Mutating an antibody Fv against an Anaeromyxobacter immunity repressor

The target is the immunity repressor protein from Anaeromyxobacter, possibly a single domain of it.

Target sequence: MATKTKTQRDPRREELRRLGERVREHRRGRGMTQEALAEALDLSVAYVSLIERGGRNPPYTTVVAIARALGIPATRIVAED

Starting Fv, with heavy (HC) and light (LC) chains each numbered sequentially: VH: EVQLQESGTELVKPGASVKISCKASGYTFTDYGVHWVKQRPEQGLEWIGYIYSYEGEIKYNEKFKVKATLTADQSSSTAYMQLNSLTSEDSAVYFCKRGSLSSTGLEYWGQGTTLTVSS VL: DIELTQSPSSLSASLGGKVTITCKASQDILNLVGWYQHKPGKGPRLLIHYANNLAPGIPSRFRGSGSGRDYSFSISNLEGGDIATYYCLQRYFPRTFGGGTKLEIK

Backbone model:
């Protein structure tokens, strides 16, 4: 569990954490490193890491690109359960 | 409008070094990485590497890791590639390219820099 | 490294005709393949992304298809402006290009 060292400015922080967890789970399920995913997306490794930890709110086009790189529909990233 | 303007044609001697520039405009430079690509008539296109301009993260094709050094200057929105210990094998056209997500189909390339290495 | 075997290396075709170029990957690349047009003096131009999606502003006479390891690219209703070298590119690290296909129109 990460410590809270910043102000909570984004009211959707919990949703971003869950989205990030789903990205991580599907990436790991394909046997991919964060580096491999970052390169397929044309993003920095740091940016992918932030998404997976809920530290970034990715725009729709980034969510679609993630889904494509993982070979899954975007609903598996954005939908709960 | 997104534009990538490369430095001009270079004629250099073997053993020298050269630094090619790629000045970006029309977008937030720190939002995207810059890729470099080598083009030779007989060898086609080869990916050299990229630099993510905000964090300075760099990835090289292993083939070019000793030959090329990638840098970026956020204040001038310019990416650079230095090529060292030049030989005739380094004679090529070198392109810079802005990073792009596979979901958008949008790509932006520089016009190319022709490097000629001759004795 | 993921190898892309592009065929053929050169083509000659007539105005108004159709050509097909193939690209075979050494492993599954999950449709993360683009097709590029390259003309001397210009940067490469993306035509098709994600195996079968037209890039913005590209006419529908350019088409891509395939999945897994096997991908195809075609140009219908060939025009003089289509004289170029065409490449496939896969997006996994390290990014690799096919060997290219030089298209001539007679």

All structures and binding effects here are model predictions, and experiments might show something different.

Trial 1 makes HC Y52->L, HC L101->E and LC H49->Q in the starting design, our first template. The variant looks like a far worse binder in the prediction. In the template, HC Y52 rests against target S44, LC H49 grazes target R68, and HC L101, in CDR-H3, lies among target L43, T61, T62 and A65. The variant cannot be placed reliably, but burying a charge on that largely nonpolar patch is a plausible cause.

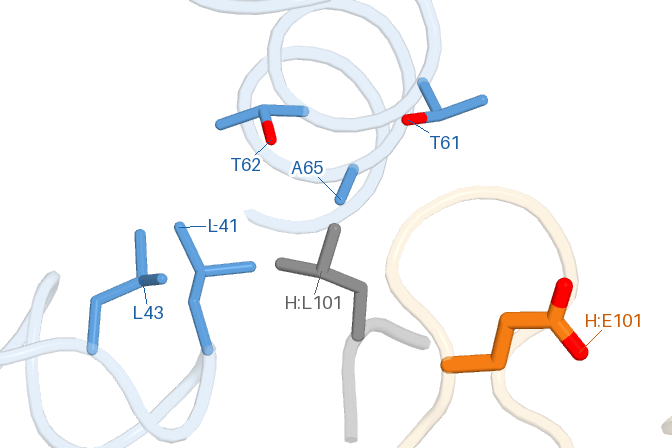
HC L101->E near target L41, L43, T61, T62 and A65, with the old side chain gray, the new one orange and target residues blue. The close-ups each come from a single predicted structure, whose polar contacts are dashed; a bond that most other predictions lack is treated as absent in the text.

Trial 2 gives the template HC Y52->F, HC T104->D and LC F93->H, and it is predicted to bind better. Without the hydroxyl, HC F52 in CDR-H2 meets target L43 as well as S44. LC H93, in CDR-L3, extends from target E39 to E35 and A36, an acidic helix face that may prefer a polar ring. HC D104 gives up threonine's contact with target T61. The credit cannot be divided, and all three mutations enter the template.

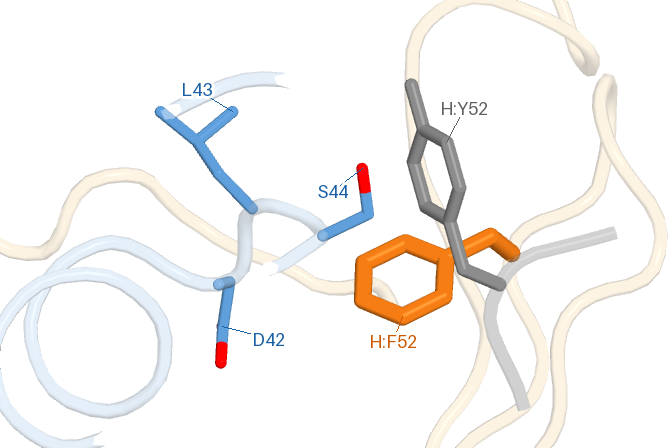
HC Y52->F beside target D42, L43 and S44.

Trial 3 tests LC L30->T and LC Y50->N, and the predicted binding is looser. LC L30, in CDR-L1, lies against target R30 and M32 and hydrogen bonds to R30 through its backbone, whereas threonine only brushes R30 and A69. LC Y50, in CDR-L2, covers target R68 and A69, while asparagine finds no lasting partner. The smaller, polar side chains probably leave too much surface uncovered.

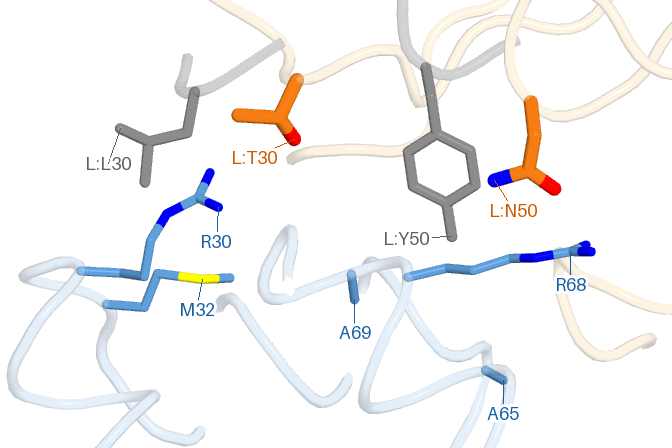
LC L30->T and LC Y50->N with target R30, M32, R68 and A69.

In trial 4, the HC S100->R and LC L30->D variant is modelled as a far worse binder, with no dependable placement. HC S100 hydrogen bonds to target D42 through its backbone, and arginine may be too bulky there despite its complementary charge. LC D30 could in principle pair with target R30, but it sacrifices leucine's hydrophobic contact with M32.

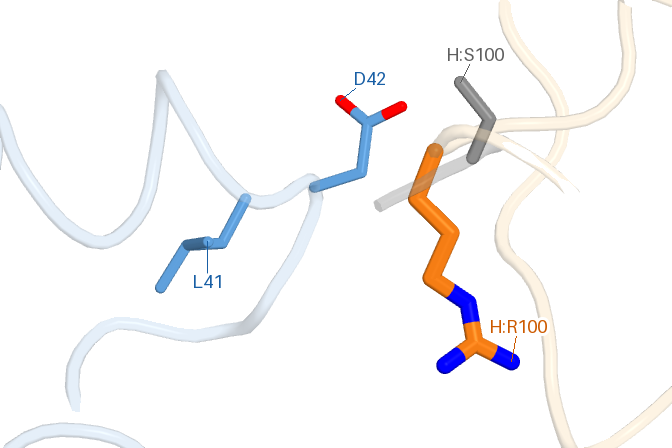
HC S100->R near target L41 and D42, with the variant laid onto the earlier design's pose.

If the template is given LC R91->K and LC Y92->L, as in trial 5, it is expected to bind far worse. In CDR-L3, LC R91 hydrogen bonds to the backbone of target A40 and forms a salt bridge with D42, while LC Y92 leans on target A36. The variant's position is uncertain. Lysine keeps the charge but lacks the flat guanidinium group that bridges partners so well, and leucine has less reach than tyrosine.

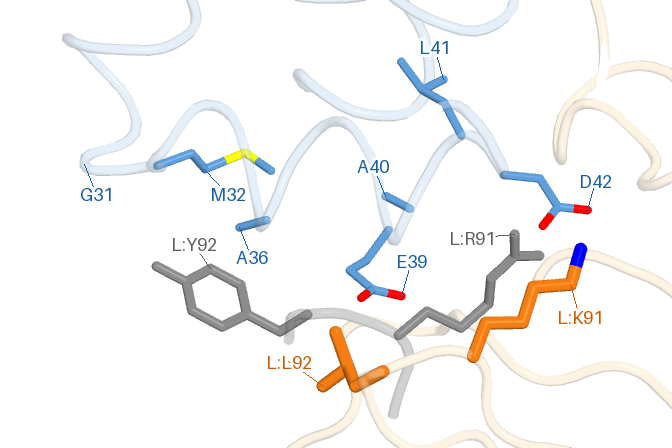
LC R91->K and LC Y92->L near target A36, E39, A40 and D42.

Trial 6 combines HC F52->K, HC K97->S and HC L101->D, and predicted binding is much looser. No trustworthy complex emerges. In the template, HC F52 contacts target L43 and S44, HC L101 contacts L41, L43 and A65, and HC K97 just reaches D42. The mutations put charges beside target leucines and remove a positive charge near an aspartate. As in trial 1, an acid at HC 101 is a suspect.

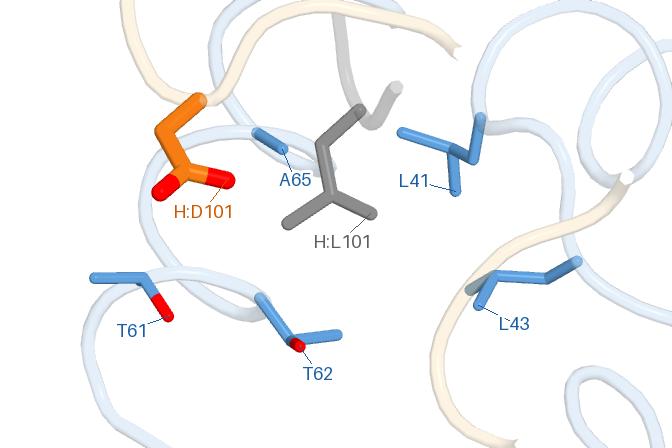
HC L101->D near target L41, L43, T62 and A65, with the variant laid onto the earlier design's pose.

Trial 7's variant, LC R91->K with LC R95->H, is expected to be a far worse binder. LC R95 hydrogen bonds to the backbone of target E39 and forms salt bridges with E39 and D42, so both template arginines engage D42. Histidine is shorter and mostly neutral. The variant has no well-defined binding mode, plausibly because this charged network is disrupted.

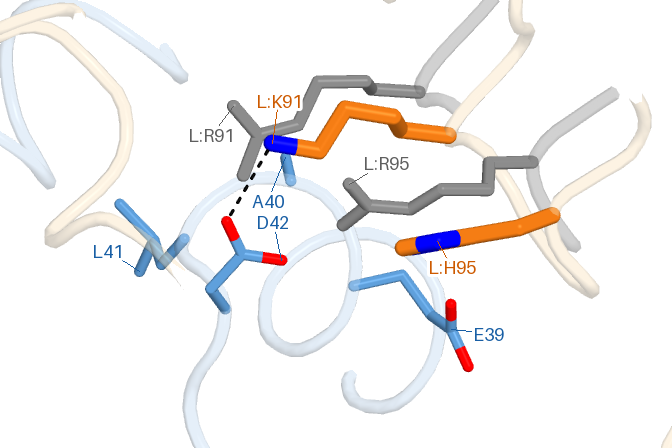
LC R91->K and LC R95->H facing target E39, A40, L41 and D42.

With HC H35->L and HC L101->H, in trial 8, the binder is predicted to bind better. HC L35, in CDR-H1, still touches target D42 but loses histidine's hydrogen bond. HC H101 keeps target L41 and L43, trades A65 for T62, and hydrogen bonds to T62 through its backbone. A mostly neutral ring may suit this border of leucines and threonine where an acid would not. Neither mutation is tested alone, and both join the template.

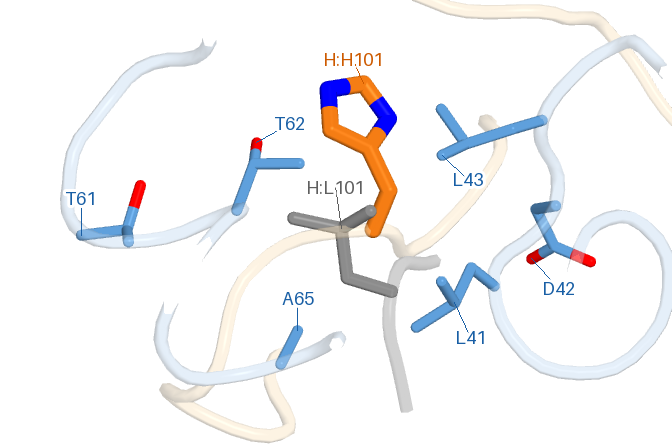
HC L101->H among target L41, L43, T62 and A65.

Trial 9 introduces HC E57->S, HC S103->E and LC R91->Y, and the modelled binding is much weaker. HC E57, in CDR-H2, contacts target S44 and hydrogen bonds to the backbone of V45, whereas serine scarcely reaches S44. HC E103 touches target Y60 and V64 but loses serine's contact with A65 and backbone bond with T61. LC Y91 still meets target A40, without the hydrogen bonding or the salt bridge to D42. A new bridge from HC D31 to target R56 apparently cannot compensate.

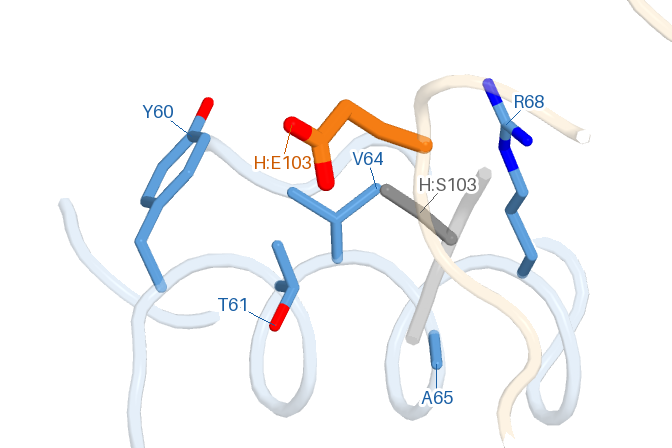
HC S103->E near target Y60, T61, V64 and A65.

In trial 10, the HC Y54->F and LC H93->G variant comes out of the prediction as a far worse binder. Either ring at HC 54 only skims target R56. LC G93, however, gives up histidine's hold on target E35, A36 and E39 for a faint touch on E39, and LC R95 loses its hydrogen bond to the E39 backbone. The glycine is the likelier cause, since it removes a side chain and may loosen the loop.

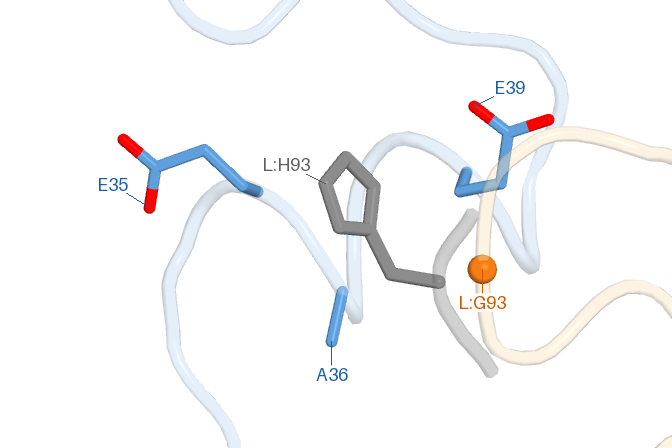
LC H93->G opposite target E35, A36 and E39.

Given HC Y50->H and HC Y54->L, in trial 11, the template is predicted to bind better. In CDR-H2, HC Y50 hydrogen bonds to target E39, whereas the shorter histidine settles against D42, where a polar ring may fit well. HC L54 stays as marginal to target R56 as tyrosine was, and LC Y92 gains contact with target M32. These modest shifts do not clearly explain the gain. Both mutations are carried forward.

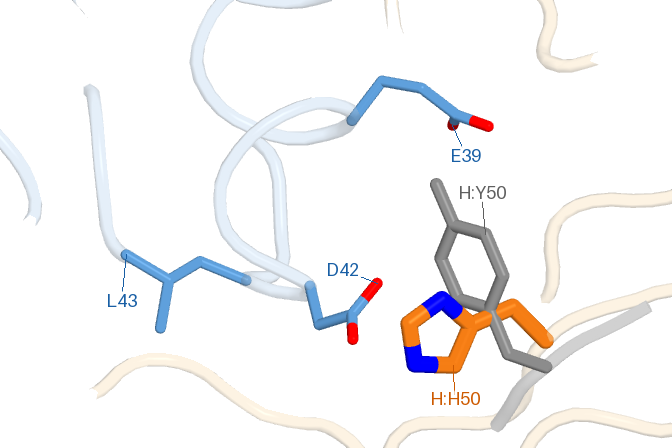
HC Y50->H beside target E39, D42 and L43.

Trial 12 makes LC L32->Y, LC Y92->G and LC R95->Y, and predicted binding is far looser. LC L32, in CDR-L1, sits against target A40 and A69; tyrosine hydrogen bonds to the A69 backbone but leaves A40. LC G92 loses tyrosine's contacts with target M32 and A36 and its bond to the G31 backbone. LC Y95 hydrogen bonds to target D42 but cannot replace the salt bridges to E39 and D42. HC E55 and HC E57 also slip from target S44, suggesting that the whole binder shifts.

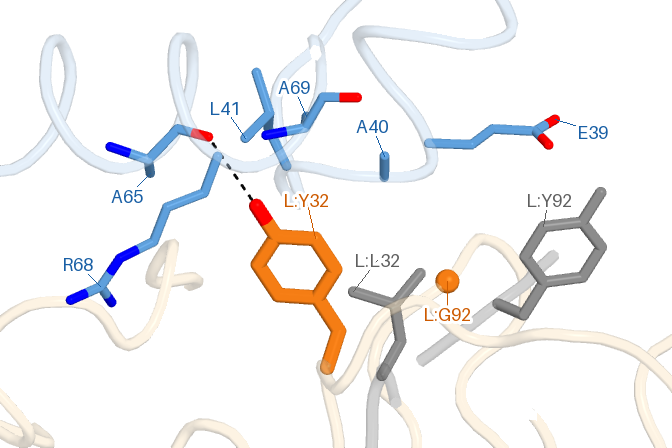
LC L32->Y and LC Y92->G near target E39, A40, R68 and A69, with the old binder laid onto the new pose.

The trial 13 variant, LC L32->Y with LC H93->K, is computed to be a far worse binder. LC Y32 now touches target M32 and A40 and again bonds to the A69 backbone. Lysine might seem ideal for target E35 and E39, yet LC K93 hardly reaches E39 and loses histidine's other contacts. Together with trial 10, this suggests that the ring's fit matters more than charge, though the tyrosine may also contribute.

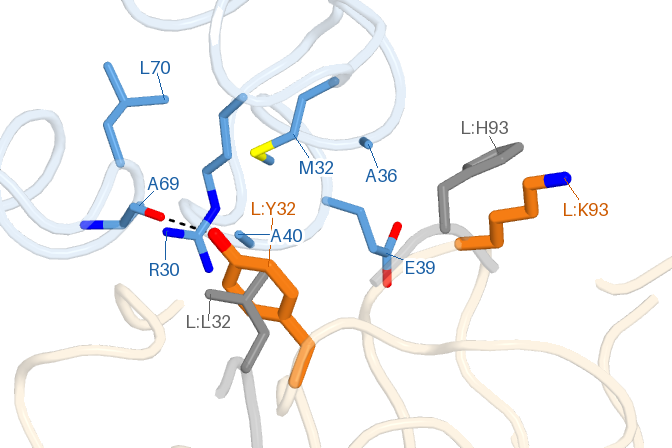
LC L32->Y and LC H93->K with target M32, A36, E39, A40 and A69.

If the template takes HC L35->H and LC L32->Y, as in trial 14, it is expected to bind far worse. HC H35 regains its hydrogen bond to target D42, and LC Y32 contacts target M32, A40 and A69, bonding to the A69 backbone. Yet HC K59 and HC K97 lose their salt bridges to target E39 and D42, respectively. Since earlier templates tolerate HC H35, suspicion falls on the tyrosine, whose bulk may displace other contacts.

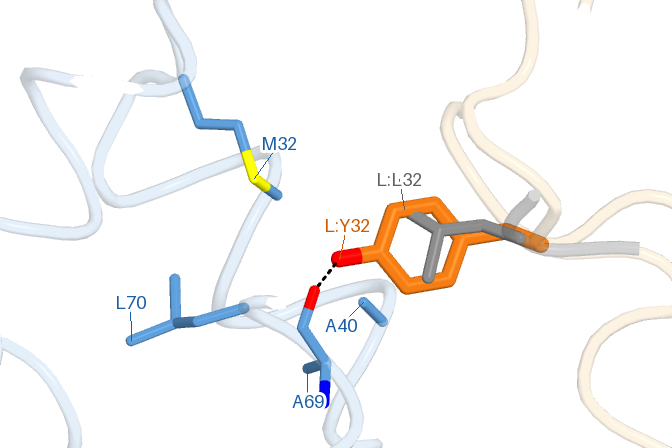
LC L32->Y against target M32, A40, A69 and L70.

Trial 15 pairs HC G99->S with LC Y92->G, and the predicted binding is much weaker. HC S99, in CDR-H3, meets target D42 more fully than glycine does. LC G92 again abandons target G31, M32 and A36, and LC L30 loses contact with M32 and its hydrogen bond to R30. The tyrosine probably supports this edge of the interface, though crowding by the serine cannot be excluded.

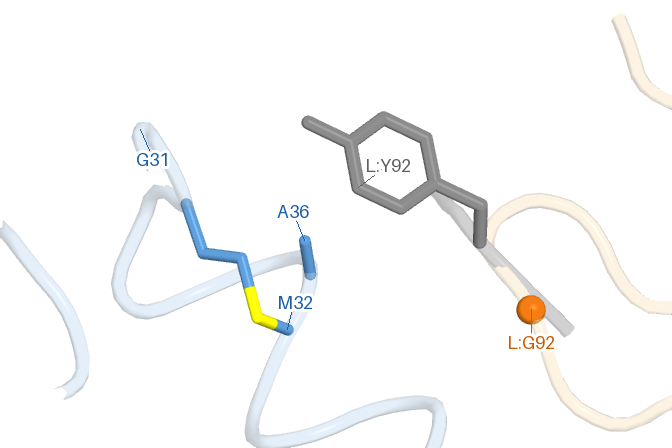
LC Y92->G near target G31, M32 and A36.

The best design is the template from trial 11, with a confidently modelled interface and far better predicted binding than the start. It carries HC H35->L, HC Y50->H, HC Y52->F, HC Y54->L, HC L101->H, HC T104->D and LC F93->H.

Final sequence: VH: EVQLQESGTELVKPGASVKISCKASGYTFTDYGVLWVKQRPEQGLEWIGHIFSLEGEIKYNEKFKVKATLTADQSSSTAYMQLNSLTSEDSAVYFCKRGSHSSDGLEYWGQGTTLTVSS VL: DIELTQSPSSLSASLGGKVTITCKASQDILNLVGWYQHKPGKGPRLLIHYANNLAPGIPSRFRGSGSGRDYSFSISNLEGGDIATYYCLQRYHPRTFGGGTKLEIK

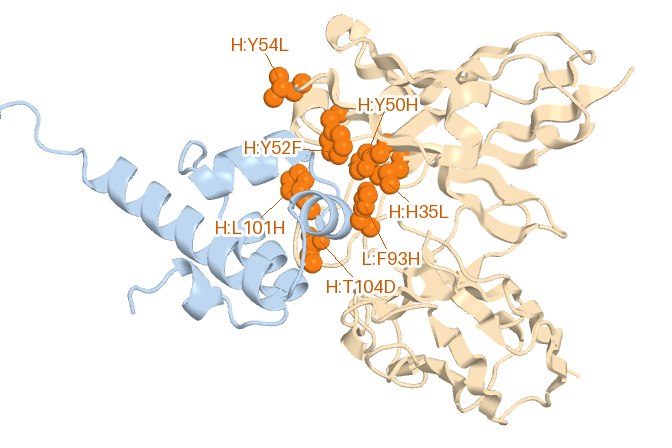
The whole final complex, with the target pale blue, the binder pale orange and side chains that differ from the start as orange spheres.

Because the mutations come in groups, lessons about single positions are inferences. The predictions favor meeting target E39 and D42 with arginines at LC 91 and LC 95, supported by lysines at HC 59 and HC 97. They favor histidine at HC 50 beside target D42 and at LC 93 along target E35, A36 and E39. Around target L41 to V45, they favor phenylalanine at HC 52, histidine at HC 101 and a hydrogen-bonding glutamate at HC 57, with small serines kept at HC 100 and HC 103. Leucines at LC 30 and LC 32 and tyrosines at LC 50 and LC 92 cover target R30, M32, A36, A40, R68 and A69.

The predictions disfavor acids at HC 101, replacing either CDR-L3 arginine, glycine at LC 92 or LC 93, and tyrosine at LC 32, even when a substitution brings a new hydrogen bond.